Target, the pyocin activator protein PrtN from Gammaproteobacteria: MSAESSNAIDSEIPLGRLASIRARYGELLDLEQLADFYRYPSVHAVRKAHQRGTLPVKLHRFPRKTGFYAKAEDVAKSVDDMIDV

Starting design, a 92-residue minibinder: SILEKNAQQAGLFVNLAVILFDNLIDALKETAGNPKKRAKVIKYGRKGLRQARKTRRIIKKLAKKGKMPQEDADPLLDELNKIIDVAEKAMQ

Co-folded model of the target and the binder:
């Protein structure tokens, strides 16, 4: 009973960077959520960073979704490439 | 500017700490009746605390060296102090 698939139960506890980002924002982050996470002052600033190539994460368009999104997995990875504090 | 970039990156790491500790609090509640899982959550939470304390130290140094405006550093340090305190008490 308590031993039933402990890996599956443990994997659903939101531990770690990616799990925390997913719990807060979901699997996909829109531009407003990216502005919130990366501390851009506006969605406009996120778009400008993307156009300049300075946004630390790729943007995608998805079928049946309006606008651009980043994958939570890629957002979590982008932190690994920054200067560790 | 370099000053603005440093303030933005510091803020990002503060946001990461906030996100992590919010999930830590929820995980501690969800595992309250399971000492084995709770110990695992606390172990992970302590890693997050070490990182948050390091972030606090770096922000203080950047502000002292003039590499970040003090007016940007002070609210970040206030936020970090609050979330570190909450996380420490939650893991007691």
């Amino acid at each position: 009973m308590s031993a039933e698939s402990s890996n599956a139960i443990d994997s659903e506890i939101p531990l770690g960077r990616l799990a925390s980002i997913r719990a807060r924002y979901g699997e996909l982050l829109d531009l407003e959520q990216l502005a919130d996470f990366y501390r851009y002052p506006s969605v406009h600033a996120v778009r400008k960073a993307h156009q300049r190539g300075t946004l630390p994460v790729k943007l995608h368009r998805f079928p049946r979704k309006t606008g651009f999104y980043a994958k939570a997995e890629d957002v979590a990875k982008s932190v690994d490439d920054m200067i560790d504090v | 500017s370099i000053l603005e970039k440093n303030a933005q990156q510091a803020g990002l790491f503060v946001n990461l700490a906030v996100i992590l500790f919010d999930n830590l609090i929820d995980a501690l509640k969800e595992t309250a009746g399971n000492p084995k899982k709770r110990a695992k959550v606390i172990k992970y939470g302590r890693k997050g605390l070490r990182q948050a304390r390091k972030t606090r130290r770096i922000i203080k140094k950047l502000a002292k060296k003039g590499k970040m405006p003090q007016e940007d550093a002070d609210p970040l340090l206030d936020e970090l102090n609050k979330i570190i305190d909450v996380a420490e008490k939650a893991m007691q």

The site combines a loop and helix spanning target residues 13 to 24, the stretch from Asp36 to Tyr40, and the C-terminal residues from Val79 to Val85. The binder's first helix supplies most of the contacts, its second reaches the target's Leu15 and tail, and its third adds a salt bridge to the target's Arg39. Every structure and binding effect described here is computed, not measured. Each trial makes swaps in the template, the best design up to that point.

Trial 1 makes the swap T55D, and predicted affinity decreases sharply. Thr55, in the binder's second helix, only grazes the target's Val85, and the variant cannot be placed on the target with any certainty. A charge beside that nonpolar side chain may be costly, or aspartate may weaken the helix.

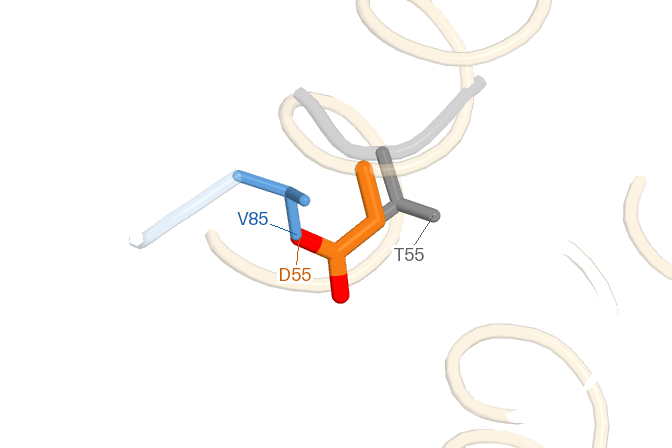
T55D overlaid on the template's pose near target Val85, with the old side chain gray, the new one orange and the target blue. These views use one predicted model apiece and draw its polar contacts as dashes; the discussion ignores those that don't recur across predictions.

Trial 2 pairs K37Y with Y44M, leaving predicted affinity about the same. In the second helix, Tyr37 reaches the target's Ile9, where lysine had no lasting partner. Met44 keeps tyrosine's contact with target Leu15 and adds Ile13, but loses the packing and backbone hydrogen bond at Gly16. Gains and losses may cancel, and neither swap is kept.

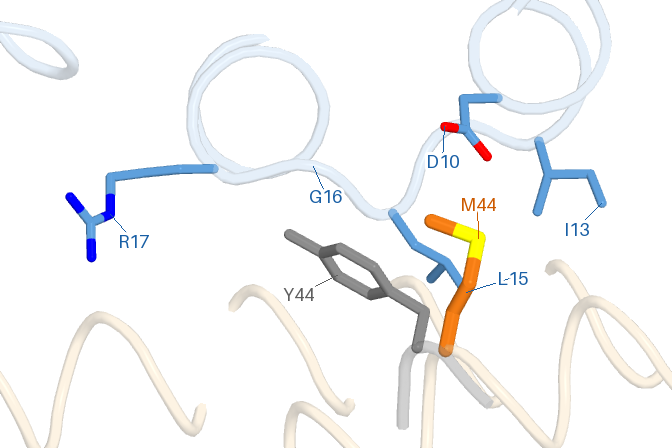
Y44M with target Ile13, Leu15 and Gly16.

With I19L and Q51K in trial 3, predicted affinity holds steady. Leu19, in the first helix, preserves isoleucine's contacts with target Ile21, Arg24 and Phe37, though not Ser20. Lys51 gives up glutamine's hydrogen bond to target Asp84 and sits near the like-charged Arg17. Both appear tolerated, but the template is unchanged.

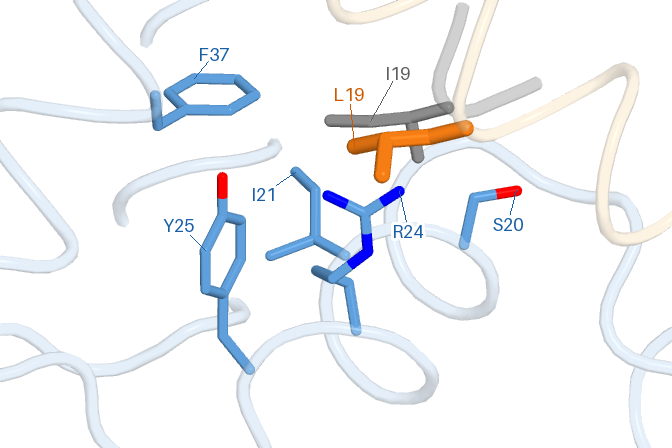
I19L among target Ser20, Ile21, Arg24 and Phe37.

Trial 4 combines N15Y and L20V in the first helix, and predicted affinity decreases steeply. No reliable binding arrangement emerges. The binder's Asn15 hydrogen-bonds to the target's Arg39 and to the backbone of Asp36 and Phe37, a network that a bulky tyrosine is unlikely to reproduce. Its Leu20 only skims target Gly16 and Ser20, so N15Y is the likelier cause, though it is not tested alone.

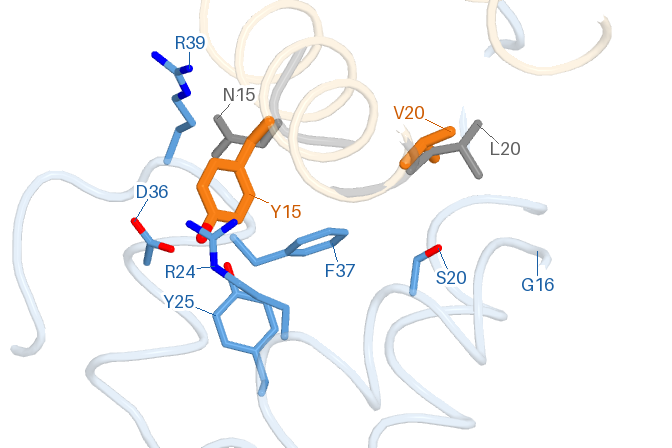
N15Y and L20V overlaid on the template's pose, with target Ser20, Asp36, Phe37 and Arg39.

In trial 5, L12F and F13L together decrease predicted affinity. Phe12 meets the same target residues as leucine did: Phe37, Tyr38 and Met82. Next to it in the first helix, Leu13 touches target Ile83 in place of Val79, Met82 and Val85, and the binder's Asn15 loses its hydrogen bond to target Arg39. The pair may unsettle this nonpolar patch, and is dropped.

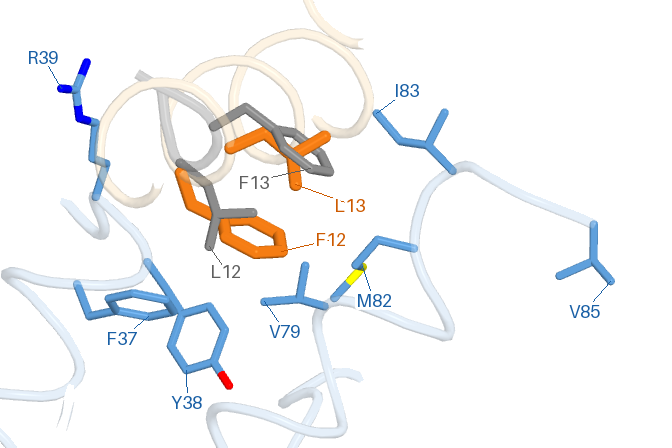
L12F and F13L with target Phe37, Tyr38, Val79, Met82 and Ile83.

Trial 6 tries F13I with N23K and gives a large decrease in predicted affinity. The swaps remove the ring lying against the target's C-terminal residues and the amide that hydrogen-bonds to target Ser20. The variant's position on the target is too uncertain to show which loss matters more.

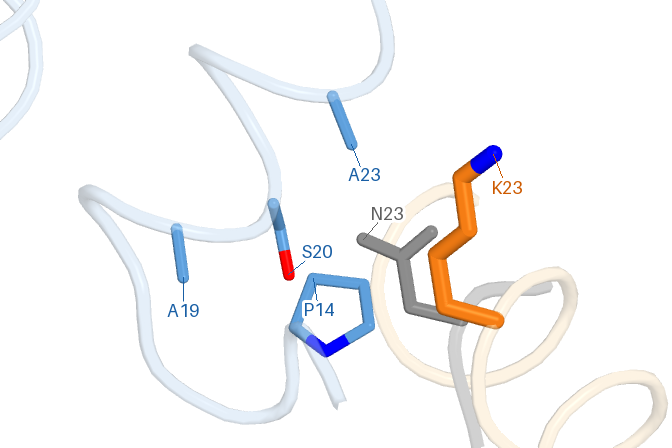
N23K near target Pro14, Ser20 and Ala23.

Trial 7 introduces L12M and T31V, and predicted affinity increases. Met12 keeps leucine's contacts with target Phe37, Tyr38 and Met82 and extends to Val79, perhaps because an unbranched, flexible chain fits the patch better. Further along the first helix, Val31 rests against target Ile13, which threonine hardly reached. Either could account for the gain, and both enter the template.

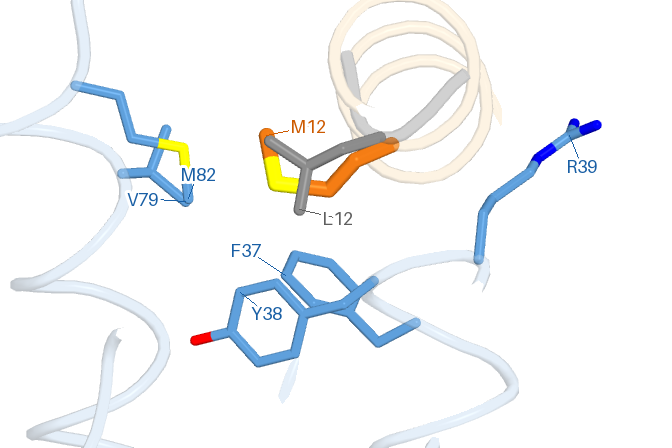
L12M with target Phe37, Tyr38, Val79 and Met82.

M12Y and F13L, in trial 8, decrease predicted affinity greatly. Tyr12 stays on target Phe37 and Tyr38 but trades Val79 and Met82 for Pro56, while Leu13 again shifts to target Ile83. Neither position now covers the target's Val79 or Met82, which plausibly explains the loss.

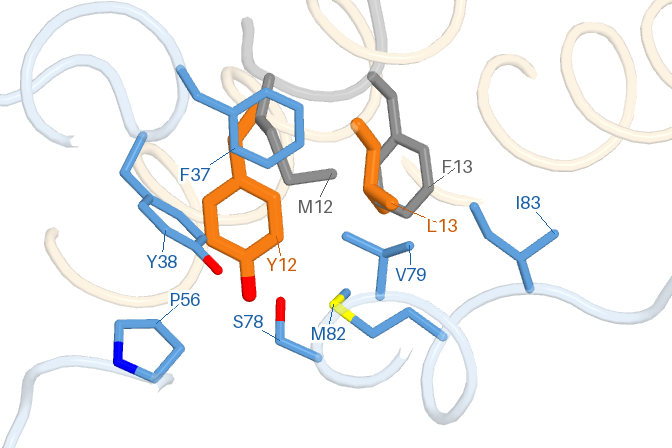
M12Y and F13L with target Phe37, Tyr38, Pro56, Val79, Met82 and Ile83.

Trial 9 makes Q8G and K40L, for a decrease in predicted affinity. Gln8, early in the first helix, hydrogen-bonds to the backbone of target Tyr38 and lies against Arg39 and Tyr40. Glycine does none of this and may also loosen the helix. The binder's Leu40 gains a contact with target Ile9, apparently too little to compensate.

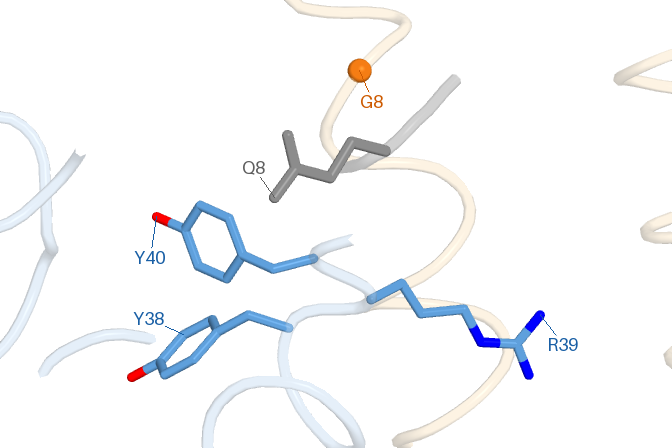
Q8G beside target Tyr38, Arg39 and Tyr40.

Trial 10 tests F13V alone, and predicted affinity is essentially unchanged. Valine touches target Ile83 in place of Val79, Met82 and Val85, much as leucine did. The ring is therefore not essential, and that shift alone seems insufficient to explain the earlier losses. The template keeps Phe13.

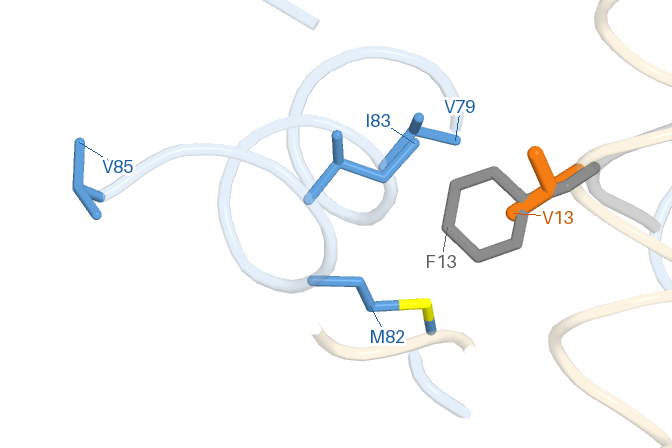
F13V with target Val79, Met82, Ile83 and Val85.

Trial 11 is the single swap Y44F, which increases predicted affinity. In the current template, the binder's Tyr44 contacts only target Leu15, whereas phenylalanine lies against both Leu15 and Gly16. Removing the hydroxyl probably lets the ring settle closer to this loop without burying a polar group. Phe44 joins the template.

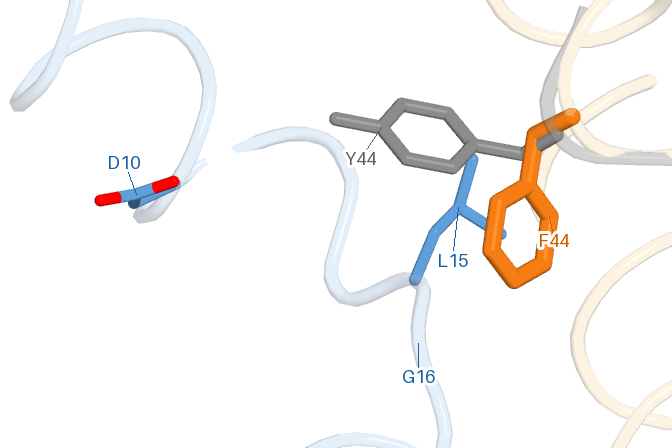
Y44F with target Asp10, Leu15 and Gly16.

For Q8P with E79K in trial 12, the result is a large decrease in predicted affinity. Proline loses glutamine's contacts with target Tyr38, Arg39 and Tyr40 and may distort the first helix. In the third helix, lysine removes the salt bridge to target Arg39, and the binder's Asn15 also stops hydrogen-bonding to that arginine. These combined losses around one residue are a likely cause.

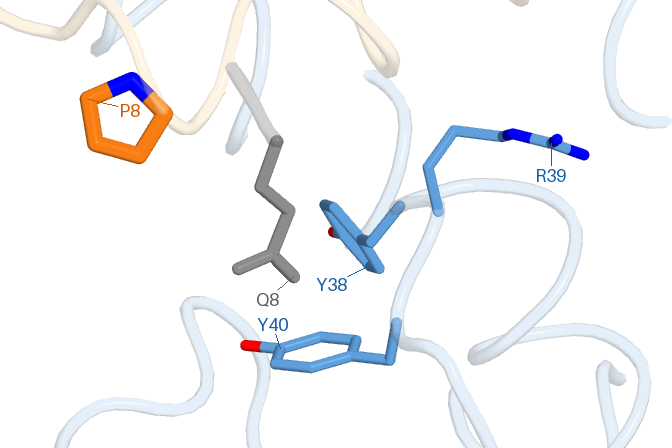
Q8P beside target Tyr38, Arg39 and Tyr40.

Trial 13 joins F13L to V41I, and predicted affinity decreases. Leu13 once more leaves target Val79 and Met82 for Ile83. In the second helix, Ile41 keeps valine's contact with target Leu15 and adds Ile13. F13L recurs in unfavorable variants, but it always has a partner and valine was tolerated there, so the contacts do not settle the cause.

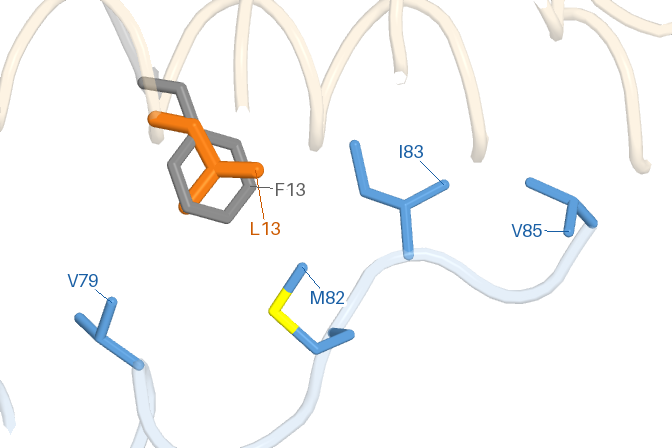
F13L with target Val79, Met82, Ile83 and Val85.

L76E and E79S in trial 14 make no appreciable difference to predicted affinity. Ser79 cannot hold the salt bridge to target Arg39, but Glu76, one turn earlier in the third helix, takes it over. This suggests that the acid can come from either position. The template stays as it is.

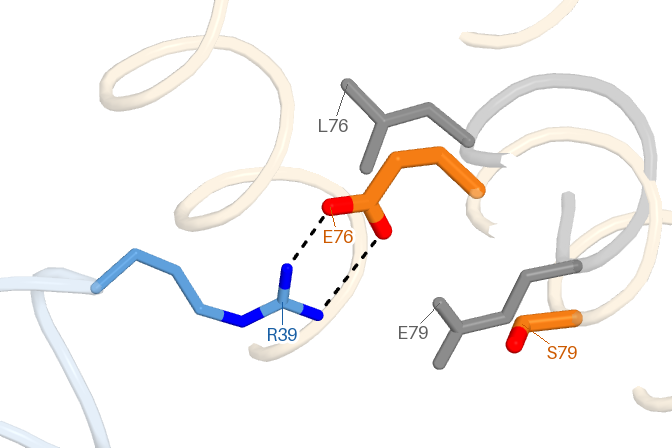
L76E and E79S with target Arg39.

Trial 15 brings L20E and A27W into the first helix, and predicted affinity increases. Ala27 scarcely reaches the target's loop, whereas tryptophan spreads over Ile13, Pro14 and Leu15 and hydrogen-bonds to the Pro14 backbone. Glu20 lies against target Arg17 and Ser20, where leucine only brushed Ser20. Its charge may suit the arginine, although no salt bridge is modelled. The swaps are not separated, and both are carried forward.

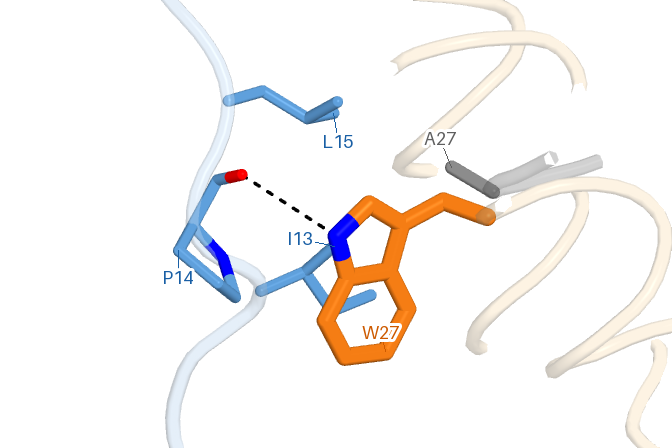
A27W with target Ile13, Pro14 and Leu15.

In trial 16, K54R leaves predicted affinity level. Lysine and arginine at this second-helix position both form a salt bridge with target Asp84, so either positive side chain seems adequate. Lys54 stays.

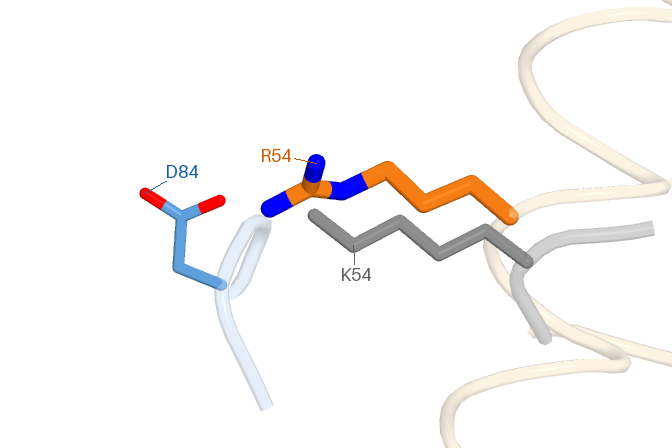
K54R with target Asp84.

Trial 17 makes K37R, with no clear change in predicted affinity. Arginine keeps lysine's contact with target Ile13 and adds a salt bridge to Glu12. A charge pair on this probably exposed loop may be worth little in water, and the swap is not adopted.

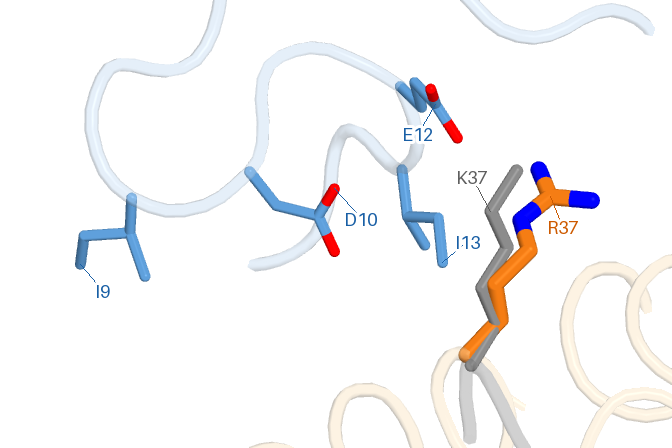
K37R with target Ile9, Asp10, Glu12 and Ile13.

The best design overall comes from trial 15 and carries L12M, L20E, A27W, T31V and Y44F. Its modelled interface is confident, and its predicted affinity is far higher than that of the start.

Final design: SILEKNAQQAGMFVNLAVIEFDNLIDWLKEVAGNPKKRAKVIKFGRKGLRQARKTRRIIKKLAKKGKMPQEDADPLLDELNKIIDVAEKAMQ

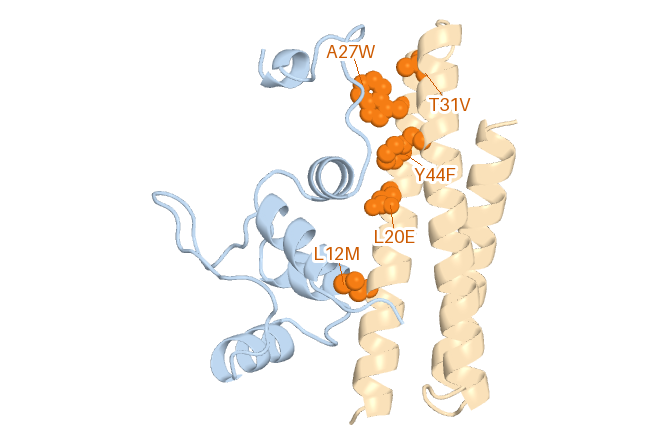
The final complex, with the target pale blue, the binder pale orange and the side chains that differ from the start as orange spheres.

The predictions favor a binder that covers two nonpolar areas of PrtN and keeps its polar anchors. For the target's Phe37, Tyr38, Val79 and Met82, they favor flexible methionine at binder position 12, flanked by nonpolar side chains at 13, 16 and 19. For the target's loop from Ile13 to Gly16, they favor large rings: phenylalanine at binder position 44 and tryptophan at 27, the latter tested only alongside Glu20.

The favored polar anchors are the binder's amides at 8, 15 and 23, an acid at 76 or 79 facing target Arg39, and lysine or arginine at 54 facing target Asp84. The predictions argue against aspartate at binder position 55. On the weaker evidence of paired swaps, they also disfavor glycine or proline at 8, aromatic rings at 12 or 15, leucine at 13, and lysine at 23 or 79.